The target was the protein-arginine-phosphatase of Geobacillus stearothermophilus.

Target sequence: MPYRILFVCTGNTCRSPMAAALLENKQLPGVEVKSAGVFAAEGSEASVHAKMVLKEKGIEAAHRSSQLKKEHIDWATHVLAMTSGHKDMIVERFPEAKDKTFTLKQFVSGTDGDIADPFGGPIEVYRAARDELETLIDRLAEKLQTEQ

Starting minibinder sequence: DREIRELNEIMDRIERALERGDDPREIVRDFKEAQERAERVLRGRPKAFDEFLERHGGLFKEVYELNNRLQ

Folding the sequences together gives this model.
């Protein structure tokens, strides 16, 4: 079964681009990845610190931010939000997505939790977010492969 | 709605701070706080959410680019 994974955060410049890059780097067959934001500009690059911490893991991926819209929702098989607040806003705007929208932590671990926003912080905060995301994305990848 | 009016006032102040060339670290900090408030205030209010994006969305790109210049 093909998977189309949409990661969502606030600005689509920090958390969701990192999550997308980490999953894309695994090159899983049958898995496509996109990301968007609830308060995003169109066409902005990922933050410099996000790109730097990905490069520490050998990952270089082009990214341009997108505002979340219906076409993202229609494309996605799974919508994975960084926080419960993001999840609620997505489902409120797009009720048709209710059954395919989760927080990333809920989907991979079954436990509630948010991924902290590194925006405006020093690189160490971005590195911590990357490390947390990497653990969750490893679990996500395992889950997607066992369900094929 | 008082909460939405206050949110719009905060965003308007950030826009004026950008126009004046105020301290970019302060602008980014204020914008982060405004985003967090927006997520609380606009939850459950999709019409107000859409109006907020229409009114203030042009500001987002400028602040994200400002933040990248600080990094």
């Amino acid at each position: 079964m093909p998977y189309r994974i949409l990661f969502v955060c606030t600005g689509n410049t920090c958390r969701s681009p990192m999550a997308a890059a980490l999953l894309e780097n695994k090159q899983l067959p049958g898995v496509e990845v996109k990301s968007a934001g609830v308060f995003a500009a169109e066409g902005s690059e990922a933050s410099v610190h996000a790109k730097m911490v990905l490069k520490e893991k050998g990952i270089e991926a082009a990214h341009r931010s997108s505002q979340l819209k219906k076409e993202h929702i229609d494309w996605a098989t799974h919508v994975l939000a960084m926080t419960s607040g993001h999840k609620d806003m997505i489902v409120e705007r797009f009720p048709e997505a209710k059954d395919k929208t989760f927080t990333l932590k809920q989907f991979v671990s079954g436990t509630d939790g948010d991924i902290a926003d590194p925006f405006g912080g020093p690189i160490e905060v971005y590195r911590a977010a990357r490390d947390e995301l990497e653990t969750l994305i490893d679990r996500l990848a395992e889950k997607l492969q066992t369900e094929q | 709605d008082r909460e939405i009016r206050e949110l719009n006032e905060i965003m308007d102040r950030i826009e004026r701070a950008l126009e004046r060339g105020d301290d970019p670290r302060e602008i980014v900090r204020d914008f982060k706080e405004a985003q967090e408030r927006a997520e609380r205030v606009l939850r459950g209010r999709p019409k107000a959410f859409d109006e907020f994006l229409e009114r203030h969305g042009g500001l987002f790109k400028e602040v994200y680019e400002l933040n990248n210049r600080l990094q």

All structures, and the effects of all sequence changes, were computed predictions rather than measurements.

The combined effect of E39T, F60I and Q71A on predicted binding was strongly detrimental. At the binder's C-terminus, Gln71 had formed hydrogen bonds with target Tyr126 and the backbone of Val48 and His49, whereas alanine kept only the packing against the latter pair. In binder helix 2, Thr39 lost the glutamate's contacts with target Thr10 and Phe39, and in helix 3, Ile60 no longer reached target Ala40. Each change shortened an interface side chain, so none could be blamed alone. The starting design remained the parent sequence.

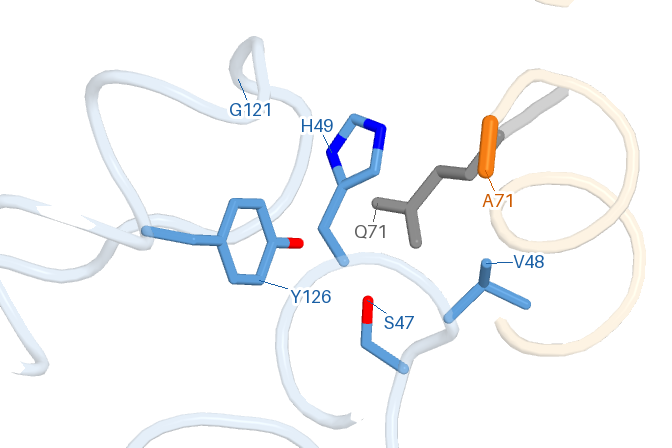
Q71A near target Val48, His49 and Tyr126, with the old side chain in gray, the new one in orange and target residues in blue. In every panel, a dashed line is a polar contact in that particular model; a bond that most other predictions lack is treated as absent in the text.

In comparison to the parent sequence, the binder carrying N67T and Q71W showed a large loss of predicted affinity. Thr67, in helix 3, lay against target Phe119 as asparagine had. Trp71 contacted target His49, Gly121 and Pro122 but made none of the glutamine's hydrogen bonds, suggesting that aromatic bulk was a poor substitute for an amide here. A cost from N67T could not be excluded, and neither change was kept.

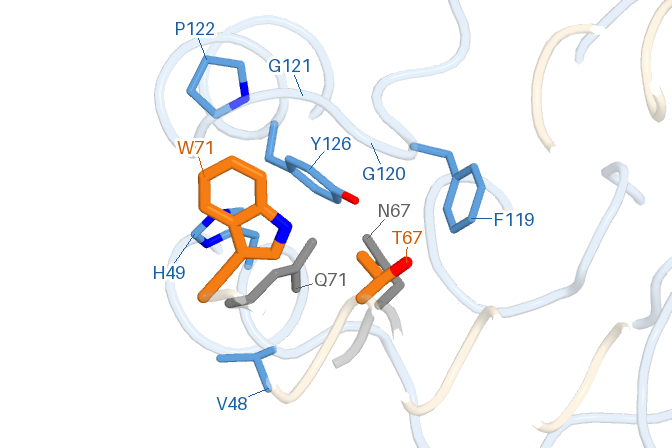
Q71W and N67T with target His49, Phe119, Gly121, Pro122 and Tyr126.

The binder with Q35L, F49M and D50Y was a stronger predicted hit than the parent sequence. In helix 2, Gln35 had touched target Thr10, whereas Leu35 joined the nonpolar side chains around target Phe39. In helix 3, Met49 retained the phenylalanine's contacts with target Val38, Phe39, Met89 and Arg93, while Tyr50 gave up a salt bridge to Arg93 and found no lasting partner. Better burial of Phe39 was a plausible source of the gain, although Q35L was not tested alone. This variant became the parent sequence.

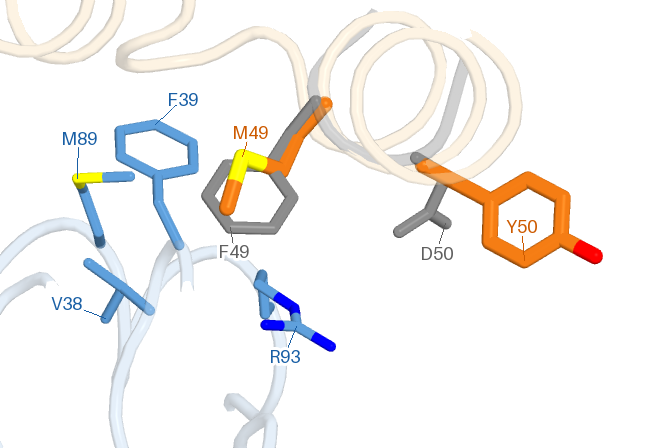
F49M and D50Y with target Val38, Phe39, Met89 and Arg93.

Taken as a whole, the E65K and Q71Y variant was expected to bind less tightly than the parent sequence. Glu65, in helix 3, had only grazed target Ser44, and lysine made no stable contact. Tyr71 spread over target His49, Gly120, Gly121 and Tyr126 and formed hydrogen bonds with the nearby backbone, but the hydrogen bond to Tyr126 was gone. Binder Asn68 also lost its bonds to the backbone of target Ala46 and Val48. Both changes were discarded.

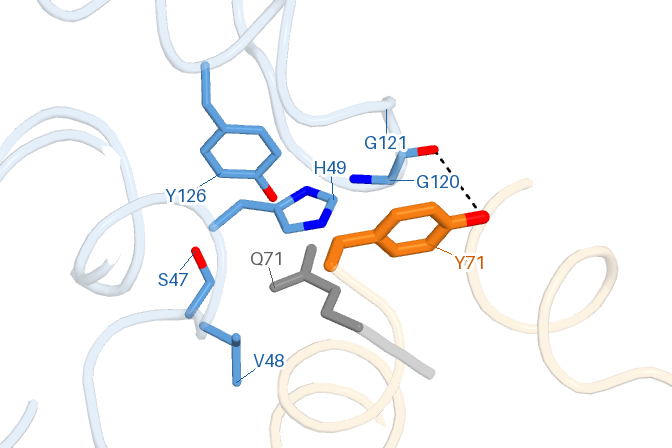
Q71Y with target Val48, His49, Gly120, Gly121 and Tyr126.

The variant with Q71Y alone underperformed the parent sequence in modelled binding. The tyrosine touched target His49 and bonded to the Gly120 backbone, in place of the glutamine's hydrogen bonds to Val48, His49 and Tyr126. Farther away, binder Lys32 lost contact with target Asp117. Q71Y was therefore unfavorable even without E65K, and Gln71 was retained.

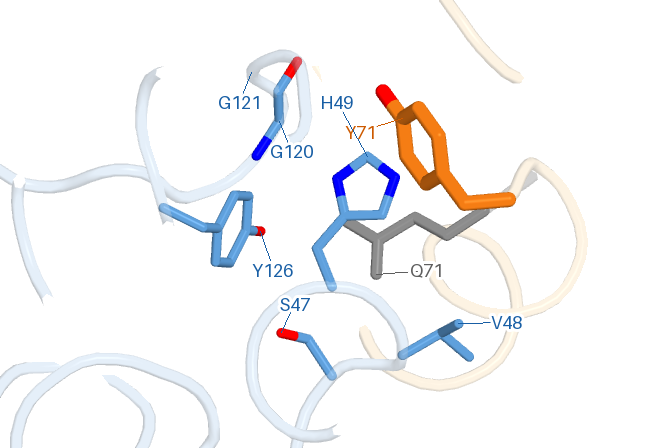
Q71Y with target Ser47, Val48, His49, Gly120 and Tyr126.

The variant combining R25Y and Y50D was predicted to be slightly affinity-enhancing. Position 25, in helix 2, made no persistent target contact as either arginine or tyrosine. Returning position 50 to aspartate restored the salt bridge with target Arg93. That charge pairing was the likelier explanation, and it suggested that the earlier gain had come despite D50Y. Both changes entered the parent sequence.

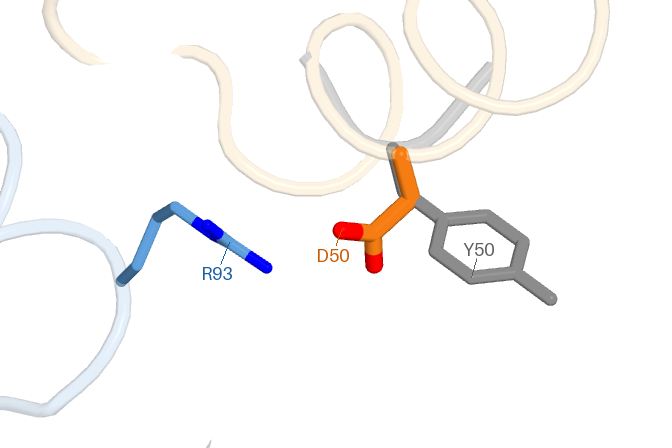
Y50D with target Arg93.

The effect of K61R on computed binding was neutral. Lys61, in helix 3, had rested against target Ala41, and arginine instead formed a hydrogen bond with the backbone of target Glu42. The change conserved the positive charge and apparently traded one modest contact for another. It was not carried forward.

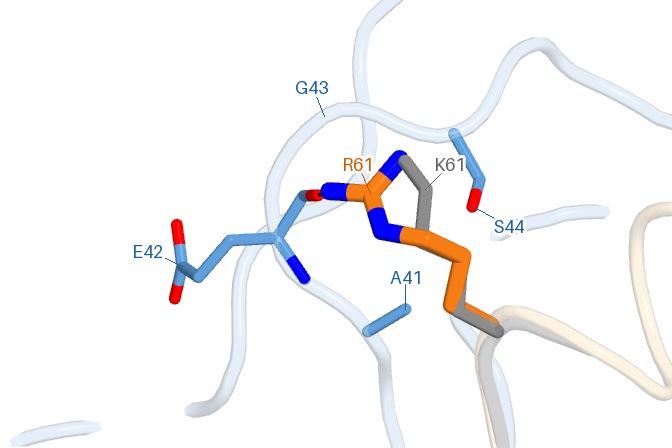
K61R with target Ala41, Glu42, Gly43 and Ser44.

Relative to the parent sequence, the binder carrying L35M showed a loss of predicted affinity. Methionine still contacted target Phe39, as leucine had, but binder Met49 no longer touched that ring. The branched, less flexible leucine may have supported the surrounding hydrophobic cluster better, and it was retained.

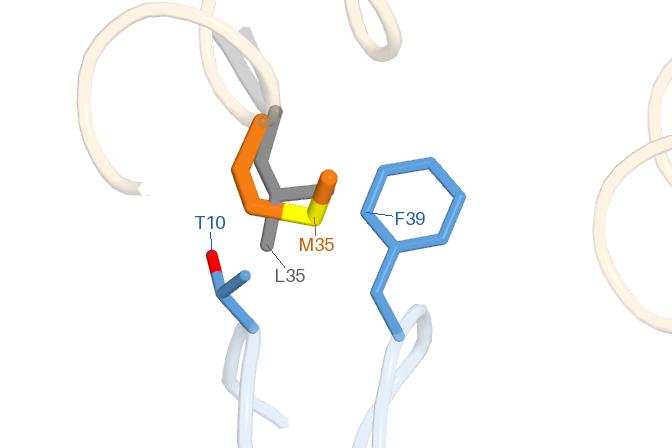
L35M with target Thr10 and Phe39.

The binder with K61M and Q71V was a weaker predicted hit than the parent sequence. Met61 preserved the lysine's contact with target Ala41. The short, nonpolar Val71 only brushed target His49 and lacked all of the glutamine's hydrogen bonds, while binder Asn68 lost its bond to target Ala46. New contacts from helix 2 to target Thr10 and His86 evidently did not compensate. Position 71 was the more probable cause, and neither change was adopted.

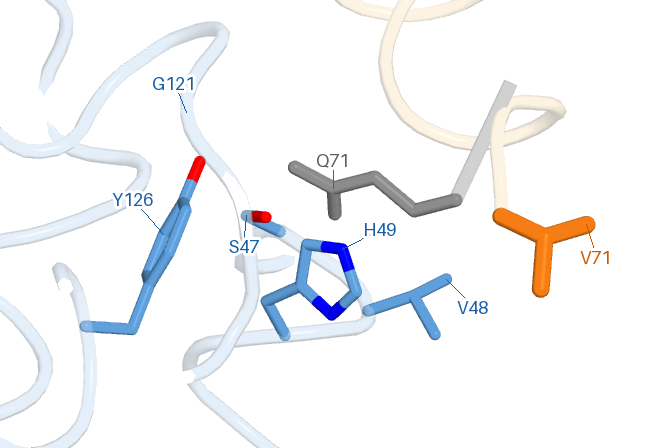
Q71V with target Val48, His49 and Tyr126.

Taken together, A38G and E65A gave a variant expected to bind about as tightly as the parent sequence. Removing the methyl group at position 38, in helix 2, left only a glancing contact with target Phe39, and Ala65 lost the marginal contact with target Ser44. Elsewhere, helix 2 gained contacts with target Thr10 and His86, while binder Met49 lost target Arg93. Neither original side chain appeared essential, and the parent sequence was left unchanged.

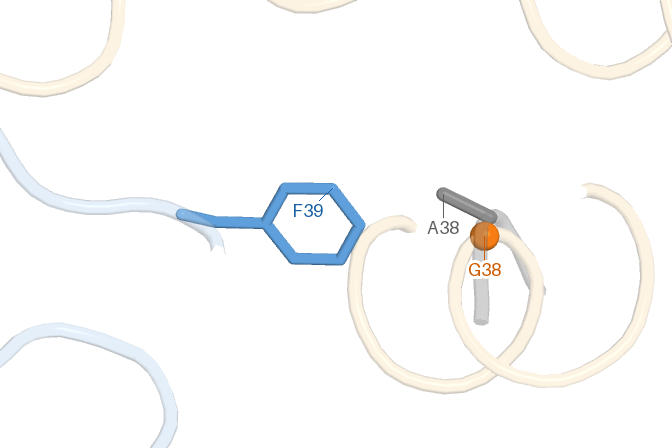
A38G with target Phe39.

The M49Y variant outperformed the parent sequence in predicted binding. Tyrosine kept the methionine's contacts with target Phe39, Met89 and Arg93, packed against Val38, and added hydrogen bonds to Gln67 and the Val38 backbone. Binder Pro46 and Asp50 also gained packing against target Arg93. Tyrosine probably suited this site because its ring covered the nonpolar surface while its hydroxyl reached polar groups at the edge. This variant became the parent sequence.

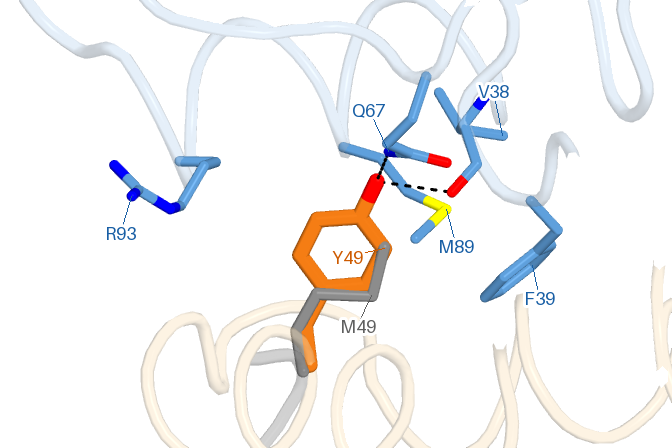
M49Y with target Val38, Phe39, Gln67, Met89 and Arg93.

The D22E and P46L variant was predicted to be affinity-preserving. Position 22, in a binder loop, did not engage the target before or after the change. Leu46, near the start of helix 3, lay against target Arg93 as proline had. Gains elsewhere, including hydrogen bonds to target Ser47 and His86, may have offset losses such as the salt bridge from binder Arg43 to target Glu92. Neither change was kept.

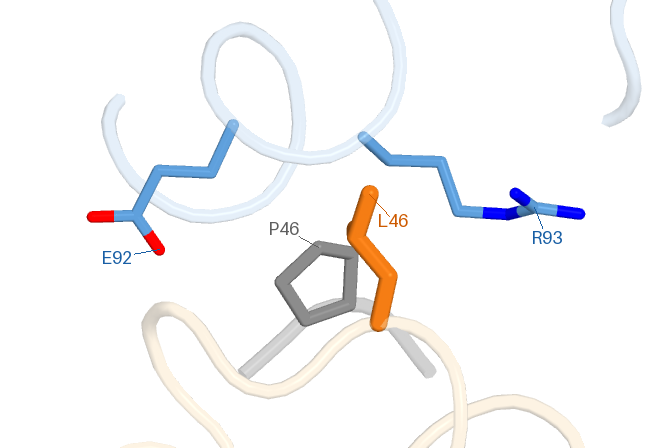
P46L with target Glu92 and Arg93.

The effect of Y64N on modelled binding was neutral. Tyr64, in helix 3, had contacted target Gly11, Thr13 and Phe119 and bonded to the Phe39 backbone. The much smaller asparagine exchanged all of this for packing and a hydrogen bond with target Ser44. The contacts did not explain why so substantial an exchange made so little difference. Tyr64 stayed in the parent sequence.

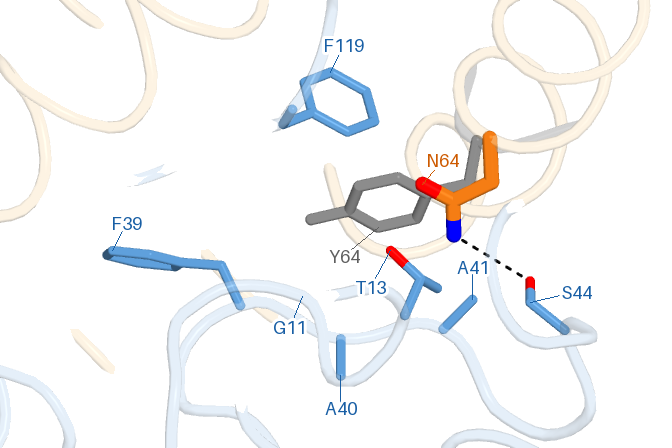
Y64N with target Gly11, Thr13, Phe39, Ser44 and Phe119.

In comparison to the parent sequence, the binder carrying K61F showed essentially no change in predicted affinity. Phenylalanine kept the contact with target Ala41 and extended to Ser44. Binder Phe60 also reached Ala41, while binder Asn68 lost its hydrogen bond to target Ala46. Together with K61R, this suggested a tolerant position where added nonpolar surface brought little benefit. The change was not adopted.

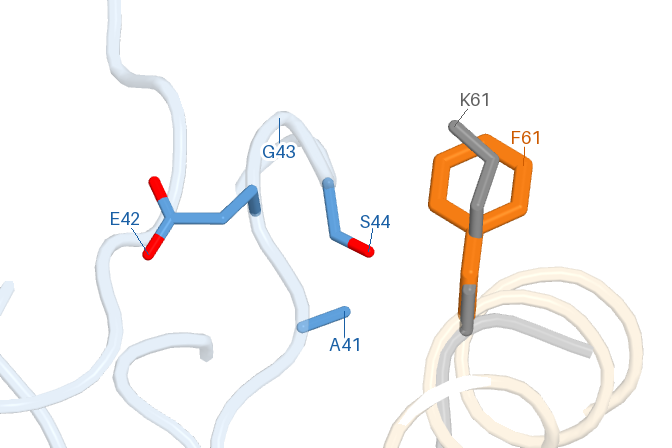
K61F with target Ala41, Glu42, Gly43 and Ser44.

The best design overall was the one produced by M49Y. It differed from the start by R25Y, Q35L and F49Y, was predicted to bind far better, and had a confidently modelled interface.

Final sequence: DREIRELNEIMDRIERALERGDDPYEIVRDFKEALERAERVLRGRPKAYDEFLERHGGLFKEVYELNNRLQ

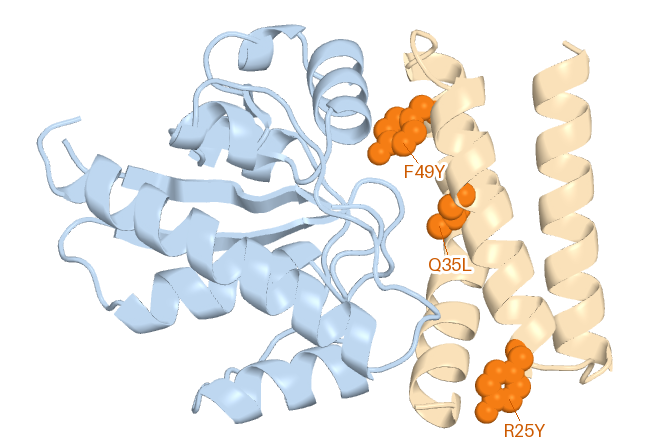
The final complex, with the target in pale blue, the binder in pale orange and the side chains changed by R25Y, Q35L and F49Y as orange spheres.

The predictions favored a binder that surrounded target Phe39 with hydrophobic side chains, here including Leu35, Leu42, Tyr49, Phe52, Leu53 and Phe60. Leucine was preferred to methionine at position 35. At position 49, tyrosine was preferred to methionine, apparently because it combined packing with hydrogen bonds to target Val38 and Gln67. An aspartate at position 50, paired with target Arg93, probably added a small benefit. Binder Val28, Phe31 and Lys32 covered target Phe119, and binder Arg43 paired with target Asp88 and Glu92, although these positions were never varied.

The predictions also favored glutamine at position 71, hydrogen-bonded to target Tyr126 and the backbone of Val48 and His49. Replacing it with a small nonpolar or a bulky aromatic residue was the clearest thing to avoid: every such variant lost the Tyr126 hydrogen bond and fared worse, though only tyrosine was tested alone. Binder positions 38, 46, 61, 64 and 65 each tolerated a substitution without improvement, so proximity to the target was not enough to make a position decisive for predicted affinity.